User: The target is a pimeloyl-ACP methyl ester carboxylesterase from Mucilaginibacter: MDFVLKEEHGFSYIDEGEGEVLLLLHGLMGALSNWEDVVDRFKTNYRVIIPMLPIYDMPLLTTGVRSLSKFVHKFIKFKQLSNITVLGNSLGGHVALVYVLAHPENIKAMVLTGSSGLYENAFGGSFPRRESIDFVREKVQYTFYDPAIATDEMVNDIHKLINDRHSVLRLLAMAKSAIRHNMKKDLHKMNLPVCLIWGKDDKITPPEVAVEFSEELPNAELHWIDKCGHAPMMERPVEFNELLSVFLDKIKA

The starting binder is a nanobody: QWQLVESGGGLVQAGGSLRLSCTASGFIFKINIMGWYRQTAGNEREWVAFIGRKRKAHYADSVKGRFTISRDNAKNTVYLQMNSLKPEDTAVYYCAAFTNEDDDDYGQRNTYWGQGTPVTVSS

In silico complex, binder last:
């Protein structure tokens, strides 16, 4: 995969292809590469954009989901983006929800996969044995149905992140913010088309969470992927991209 | 005190049918989602079917087409009609109720479990 990391005005991002905008938001402990299969599939027909969320670079007291939504708004204005389909995984889905509530005029449609914003396991709330690479590996493997998705490189990168004191404090603060910022009472206000794509084996945002999103959002469709955990776009990219393609075709009409 | 009372389990031959029911009582708040889980010895509980207040049903692939979940909101009762039963359906079946509509403690959801009703499917 060949895509260029751009750095401008304090933003780091990927911007590939031309056409209608797909804005992709990564989760806690996530990376821009989490979306690489989506970029590869859709850059031929869409403008696919992934901002690096400054989760670990904000003041500790302001580290939270609302601050990330404000960052996304600044990024959207900087790139002069409009008519956006926003895709969010986990924390990124939560950020998308908060953003749509504040700025419904900018978002054409939303895709949520393994999204925060309702119930979630307190997975990111503590790292009692964070120095142990085996502990970190088990924690990373917990997010997937197939533990082989948790590569040595991924495990090493996360180990480094959570063993940096500055970063781990902000990680923990963000995880607490996501759990405390429940969106249930706001979902009925979001009338845009929403596609929910969920792994049946998601242990972080279990299957009943997807059902709750589907019940509360006025214009949502829910799709399941078998043998798939918390990050379907990484674990089952072929299945994820097919479901996404069908949804994107519907909202063109 | 709240209760989830399950009934309808038992022993049945392969190809047979059972109907499980679960009645919720003593809840002071509305139950948003009800469903069924099942558990075999030494394994985690796995979801079988869910139904929300709008009566939209969701199924695990292993039971789709054979099981039907339904809900009577007035009685706070959920039903699981299990047809074409197979030996691999043998498990303890648990009723579950999920509530968080009036919970101001964000990030916490109250999950309520029944005591479980055994289902045995013999060949």
């Amino acid at each position: 995969m060949d895509f260029v990391l751009k750095e401008e005005h304090g933003f780091s991002y990927i911007d590939e292809g031309e056409g209608e905008v797909l804005l992709l938001l990564h989760g806690l402990m996530g990376a821009l590469s989490n979306w690489e299969d989506v970029v590869d599939r859709f850059k031929t027909n869409y403008r696919v954009i992934i901002p690096m969320l400054p989760i670990y670079d904000m003041p500790l007291l302001t580290t939270g989901v609302r601050s990330l939504s404000k960052f996304v708004h600044k990024f959207i204005k900087f790139k002069q983006l409009s008519n956006i389909t926003v895709l969010g995984n986990s924390l990124g889905g939560h950020v998308a929800l908060v953003y749509v509530l504040a700025h419904p005029e900018n978002i054409k449609a939303m895709v949520l996969t393994g999204s925060s914003g309702l119930y979630e396991n307190a997975f990111g709330g503590s790292f009692p044995r964070r120095e142990s690479i085996d502990f970190v590996r088990e924690k990373v493997q917990y997010t997937f149905y197939d533990p082989a998705i948790a590569t040595d490189e991924m495990v090493n990168d996360i180990h480094k992140l959570i063993n940096d004191r500055h970063s781990v404090l902000r990680l923990l603060a963000m995880a607490k913010s996501a759990i405390r910022h429940n969106m249930k009472k706001d979902l009925h206000k979001m009338n845009l088309p929403v596609c929910l794509i969920w792994g049946k084996d998601d242990k972080i945002t279990p299957p009943e969470v997807a059902v709750e999103f589907s019940e509360e959002l006025p214009n949502a469709e829910l799709h399941w992927i078998d043998k798939c955990g918390h990050a379907p776009m990484m674990e089952r990219p072929v299945e994820f991209n097919e479901l996404l393609s069908v949804f994107l075709d519907k909202i063109k009409a | 005190q709240w209760q989830l009372v399950e009934s309808g389990g038992g022993l049945v031959q392969a190809g047979g049918s059972l109907r499980l029911s679960c009645t919720a009582s003593g809840f002071i708040f509305k139950i948003n989602i009800m469903g069924w889980y099942r558990q075999t010895a030494g394994n985690e509980r796995e979801w079988v079917a869910f139904i929300g207040r709008k009566r939209k049903a969701h199924y695990a692939d292993s039971v789709k087409g054979r099981f039907t979940i339904s809900r009577d909101n007035a009685k706070n009762t959920v039903y699981l009609q299990m047809n074409s039963l197979k030996p691999e359906d043998t498990a303890v079946y648990y009723c579950a109720a999920f509530t968080n509509e009036d919970d101001d403690d964000y990030g916490q959801r109250n999950t309520y479990w029944g005591q479980g009703t055994p289902v045995t499917v013999s060949s």

Where do they meet?

Advisor: The site centres on the target's helix from Pro207 to Glu216, flanked by Tyr119, Asn182, Lys184 and Lys185, and by Lys200, Leu222 and Trp224. All structures and outcomes here are computed predictions, with nothing measured experimentally. Numbering is sequential along each chain rather than by an antibody scheme.

User: What happens with binder tyrosine 106 to leucine and arginine 109 to lysine, both in CDR3?

Advisor: Predicted affinity falls. Originally, Tyr106 rests against the target's Arg180, and Arg109 against its Tyr119. The mutant has no reliable placement, and neither replacement can be blamed alone.

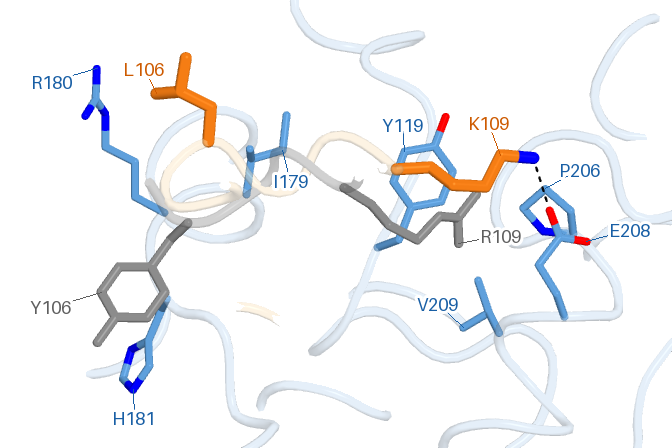
Tyrosine 106 to leucine and arginine 109 to lysine, old side chains gray and new orange, with target residues including Tyr119 and Arg180 blue. In every panel, a dashed line is a polar contact in that particular model; the text follows the consensus of the predictions, so the two can differ.

User: And arginine 109 to leucine alone?

Advisor: The modelled interface deteriorates, so the start remains the running best. The pose is again uncertain, suggesting that a hydrophobic side chain cannot stand in for arginine beside target Tyr119.

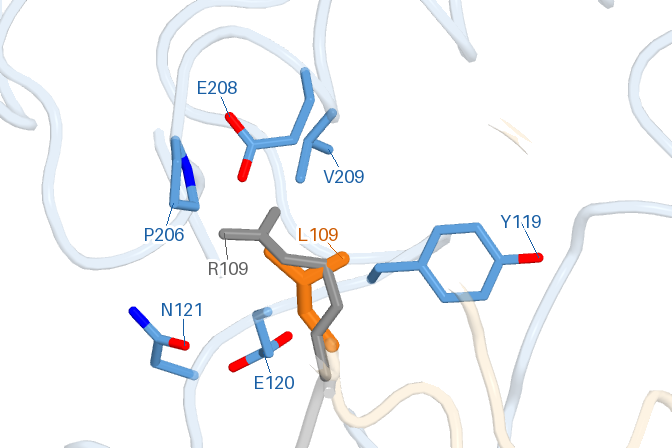
Arginine 109 to leucine, the old binder overlaid on the new pose, with target Tyr119 and Glu208.

User: What about histidine 58 to glutamate in CDR2, with tyrosine 106 to glycine?

Advisor: Predicted affinity rises sharply, making this the running best. Glu58 keeps histidine's contacts with target Val211 and Leu222, and adds packing and a hydrogen bond with Trp224, whose ring NH can donate to a carboxylate. Gly106 gives up target Arg180, while binder Arg55 and Lys56 gain backbone hydrogen bonds to target Glu215. Either replacement could be responsible.

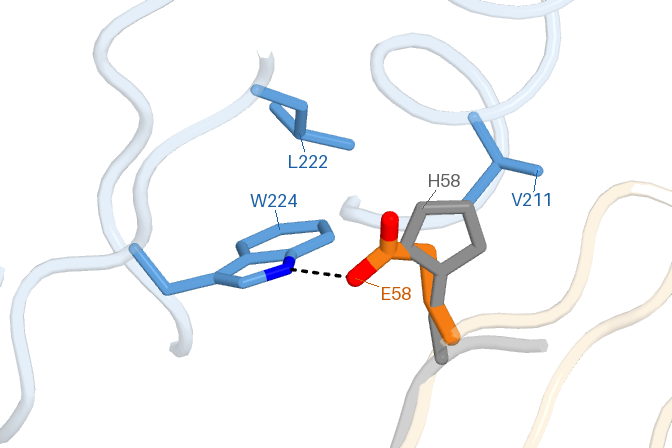
Histidine 58 to glutamate, with target Val211, Leu222 and Trp224.

User: Asparagine 32 to histidine, in CDR1?

Advisor: The modelled interface deteriorates. Asparagine's hydrogen bond to target Glu212 disappears, as does binder Arg109's salt bridge to that residue. Binder Arg53 gains a salt bridge with target Glu216 but approaches the like-charged Lys184, and the losses apparently dominate.

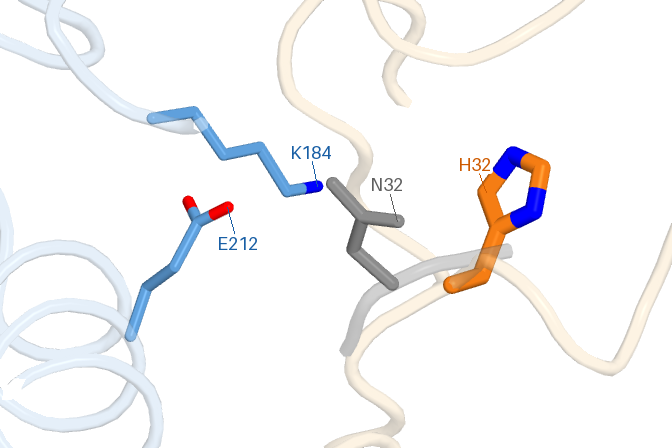
Asparagine 32 to histidine, with target Lys184 and Glu212.

User: How does arginine 109 to valine fare?

Advisor: Predicted affinity falls steeply. In the running best, arginine lies against target Tyr119 and pairs with Glu212. Short, uncharged valine probably cannot serve both roles, and no dependable pose emerges.

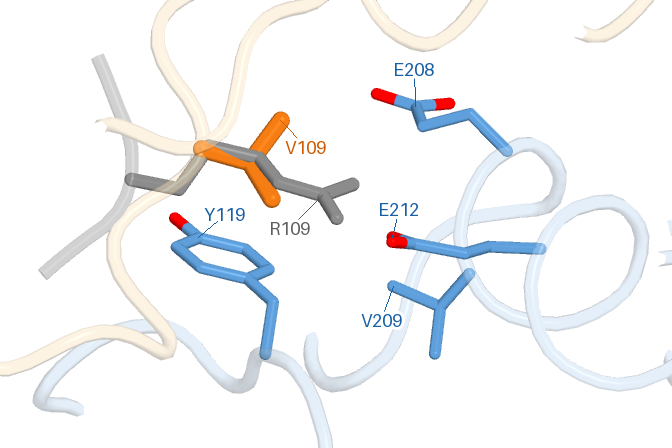
Arginine 109 to valine, with target Tyr119, Glu208 and Glu212.

User: Phenylalanine 98 to methionine with aspartate 102 to glutamine, in CDR3?

Advisor: The modelled interface deteriorates badly. Methionine meets target Glu208 as phenylalanine does, and position 102 goes from no stable contact to grazing target Asn182. These contacts do not explain so large a loss.

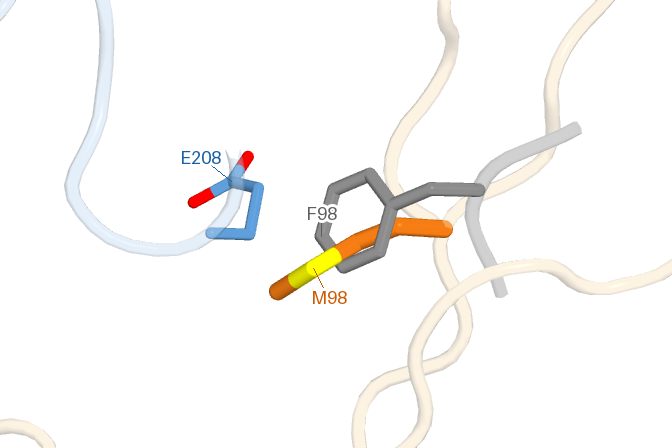
Phenylalanine 98 to methionine, with target Glu208.

User: What of methionine 34 to phenylalanine, arginine 55 to glycine and glycine 107 to tryptophan, one in each CDR?

Advisor: Predicted affinity rises, and all three join the running best. Trp107 brings a broad ring against target Asn182, where glycine has no lasting contact. Position 55 keeps its backbone hydrogen bond to target Glu215, which needs no side chain, and position 34 stays off the interface. The new packing is a plausible cause, though it is not isolated.

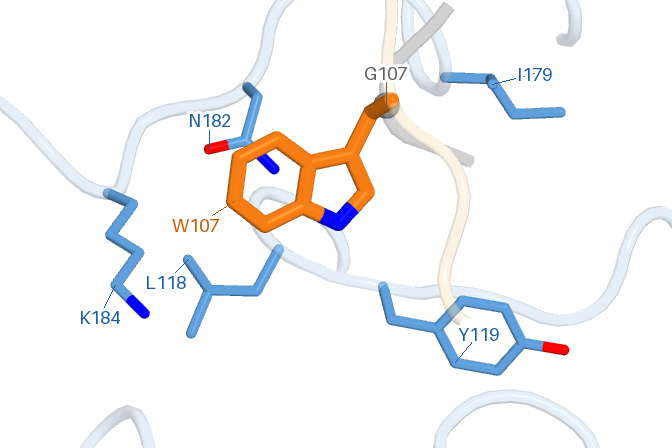
Glycine 107 to tryptophan, with target Leu118, Tyr119 and Asn182.

User: And asparagine 32 to aspartate?

Advisor: The modelled interface improves, so aspartate is carried forward. Asparagine by now only brushes target Lys184 and Glu212. Aspartate forms a salt bridge with that lysine, which seemingly outweighs repulsion from the nearby glutamate.

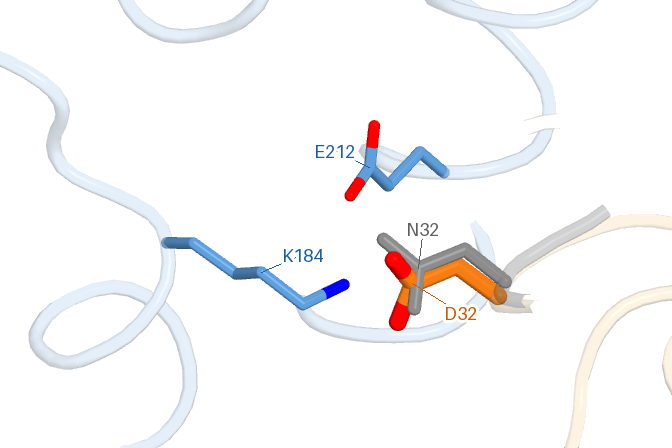
Asparagine 32 to aspartate, with target Lys184 and Glu212.

User: Phenylalanine 98 to lysine, together with tryptophan 107 to isoleucine?

Advisor: There is a large fall in predicted affinity. Lys98 stays against target Glu208 and adds a salt bridge to it. However, Trp107 now spans target Leu118, Tyr119 and Asn182, while isoleucine reaches only Asn182. Lost aromatic packing or the cost of burying lysine could outweigh the new charge pair.

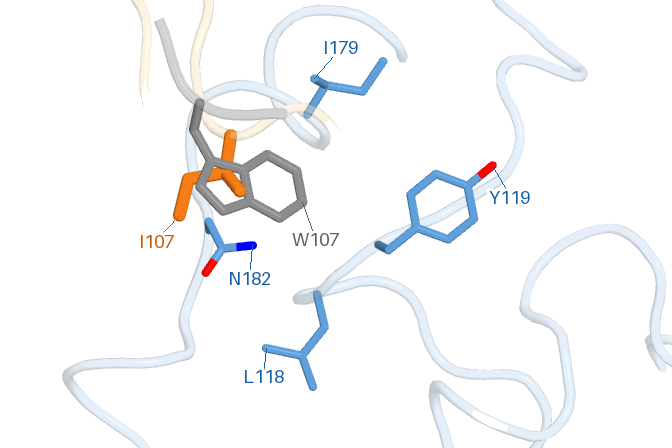
Tryptophan 107 to isoleucine, with target Leu118, Tyr119 and Asn182.

User: What about aspartate 32 to glycine, with arginine 53 to tyrosine in CDR2?

Advisor: The modelled interface improves, and this mutant becomes the running best. Tyr53 keeps the backbone hydrogen bond to target Glu215, lies against Glu215 and Glu216, and hydrogen bonds to the latter. Gly32 sheds both the attraction to target Lys184 and the repulsion from Glu212. The two effects cannot be separated.

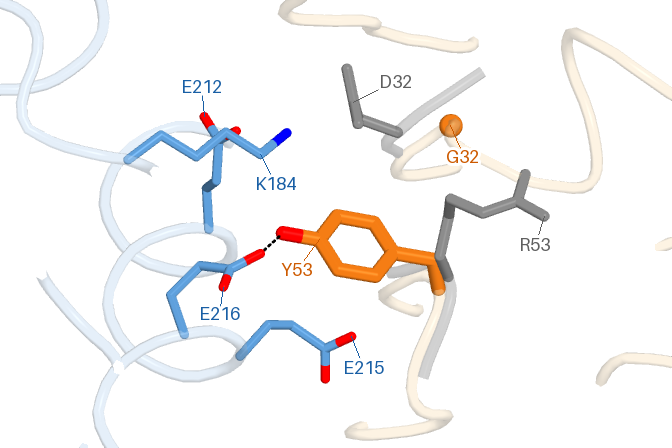
Arginine 53 to tyrosine and aspartate 32 to glycine, with target Lys184, Glu212, Glu215 and Glu216.

User: Asparagine 110 to aspartate, in CDR3?

Advisor: Predicted affinity is essentially unchanged, and asparagine stays. Neither side chain holds a contact with the target, which probably explains why the charge matters little.

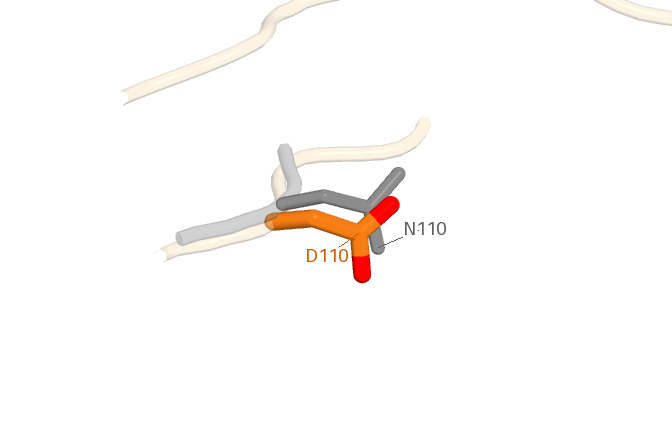
Asparagine 110 to aspartate, with no target residue near enough to draw.

User: Phenylalanine 50 to lysine and lysine 54 to glutamine, in CDR2?

Advisor: The modelled interface deteriorates severely. In the running best, Phe50 covers target Pro207, Glu208 and Val211, while Lys54 packs and hydrogen bonds with target Glu215. The mutant cannot be placed reliably, perhaps because both holds on the helix change together.

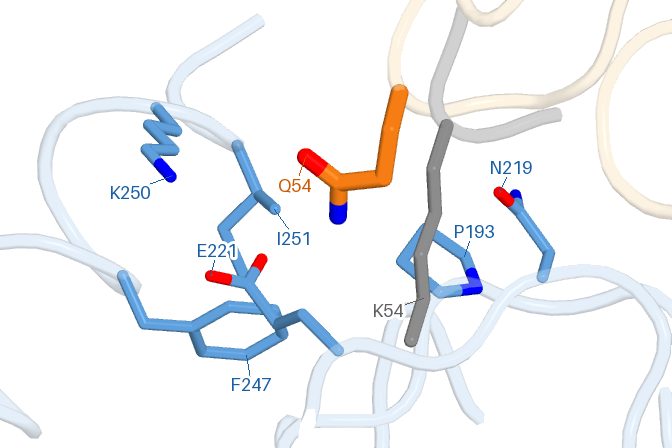
Lysine 54 to glutamine, the old binder overlaid on the new pose, with target Asn219 and Glu221.

User: Isoleucine 33 to histidine in CDR1, plus glycine 52 to lysine in CDR2?

Advisor: Predicted affinity falls a long way. Ile33 normally sits against target Val211 and Glu212, and Gly52 skims target Val211 and Glu215. A polar ring may spoil that packing, or lysine may lack room, but the pose is too uncertain to tell.

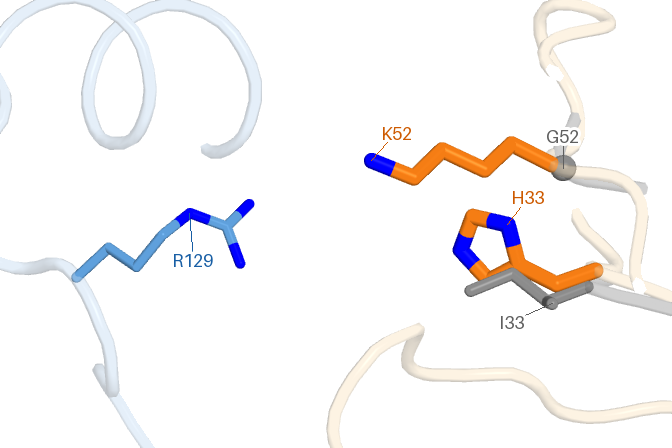
Isoleucine 33 to histidine and glycine 52 to lysine, the old binder overlaid on the new pose, with target Arg129.

User: What does phenylalanine 50 to glycine do?

Advisor: The modelled interface deteriorates greatly. Packing across target Pro207, Glu208 and Val211 shrinks to a faint touch on Glu208, and binder Trp47 loses its hydrogen bond to the backbone of target Lys200. New polar contacts from binder Tyr37 and Glu44 apparently cannot make up for the ring.

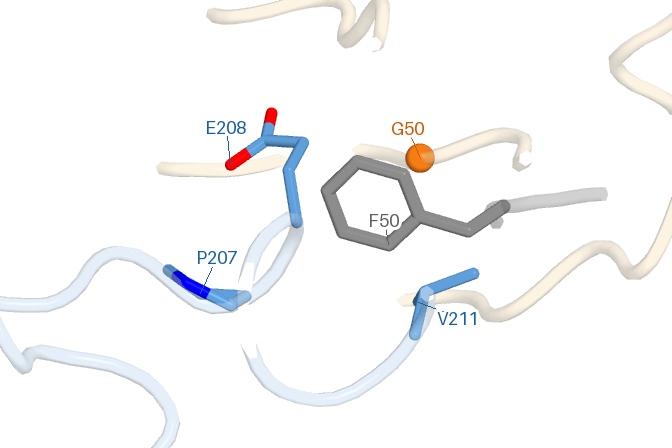
Phenylalanine 50 to glycine, with target Pro207, Glu208 and Val211.

User: Asparagine 100 to serine, in CDR3?

Advisor: Predicted affinity rises, and serine enters the running best. It keeps the backbone hydrogen bond to target Lys184 but loses asparagine's bond to Glu212, while binder Arg109 gains packing against target Glu208. The smaller side chain may let the loop settle better.

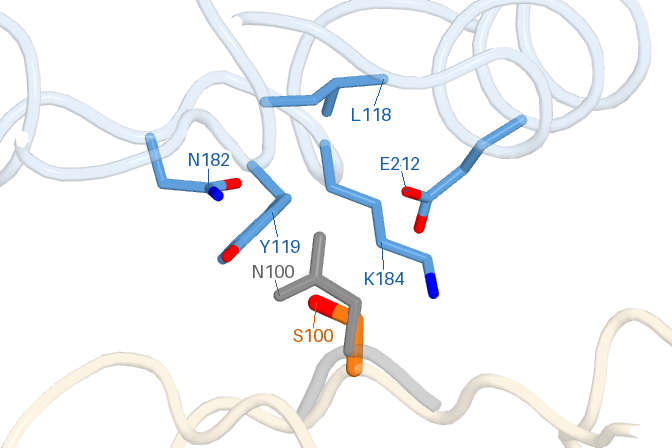
Asparagine 100 to serine, with target Tyr119, Lys184 and Glu212.

User: Phenylalanine 98 to aspartate with arginine 109 to serine?

Advisor: Predicted affinity falls heavily. Both original residues lean on target Glu208, and Arg109 also forms a salt bridge with it and touches target Tyr119. The mutant has no trustworthy pose, plausibly because it puts an acid beside that glutamate while removing its positive partner.

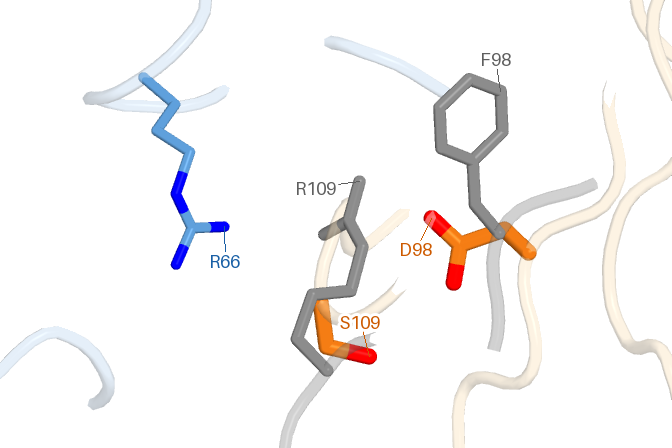
Phenylalanine 98 to aspartate and arginine 109 to serine, the old binder overlaid on the new pose, with target Arg66.

User: Which design is best overall?

Advisor: The mutant that introduces Ser100, with a confidently modelled interface and predicted affinity far above the start. It also carries Gly32, Phe34, Tyr53, Gly55, Glu58, Gly106 and Trp107: QWQLVESGGGLVQAGGSLRLSCTASGFIFKIGIFGWYRQTAGNEREWVAFIGYKGKAEYADSVKGRFTISRDNAKNTVYLQMNSLKPEDTAVYYCAAFTSEDDDDGWQRNTYWGQGTPVTVSS

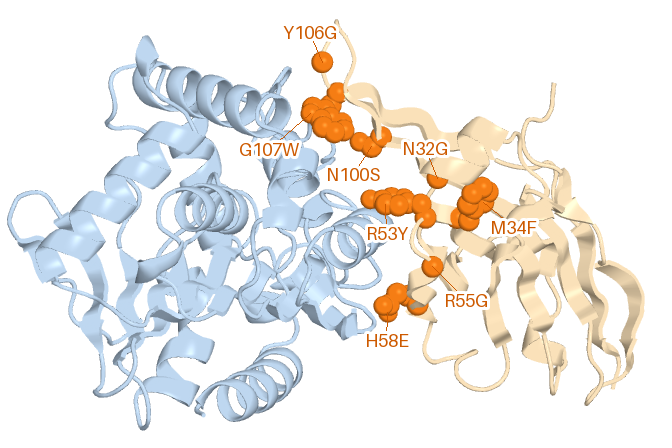
The whole final complex, target pale blue and binder pale orange, with side chains that differ from the start as orange spheres.

User: What does this target want from a binder?

Advisor: The predictions favor hydrophobic cover for its central helix, despite that helix's acidity. Binder Phe50, over target Pro207, Glu208 and Val211, is the clearest case. Binder Ile33 and Phe98 appear to help too, although they change only alongside other residues. At binder position 109 the predictions favor arginine, which can lie against target Tyr119 while pairing with a helix glutamate.

Around that core, they favor CDR2 backbone hydrogen bonds to target Glu215, and serine over asparagine at binder position 100. Combined replacements also support binder Glu58 as a hydrogen bond partner for target Trp224, binder Tyr53 against target Glu215 and Glu216, and the large ring of binder Trp107 beside target Asn182. In the binder's framework, Trp47 and Asp61 engage target Lys200, but neither is varied.

The predictions argue against removing the ring of binder Phe50, replacing Arg109 or putting histidine at position 32. Less certainly, they disfavor charge at 50 or 98 and bulk at 52. An added salt bridge is no guarantee of higher predicted affinity when aromatic packing is given up with it.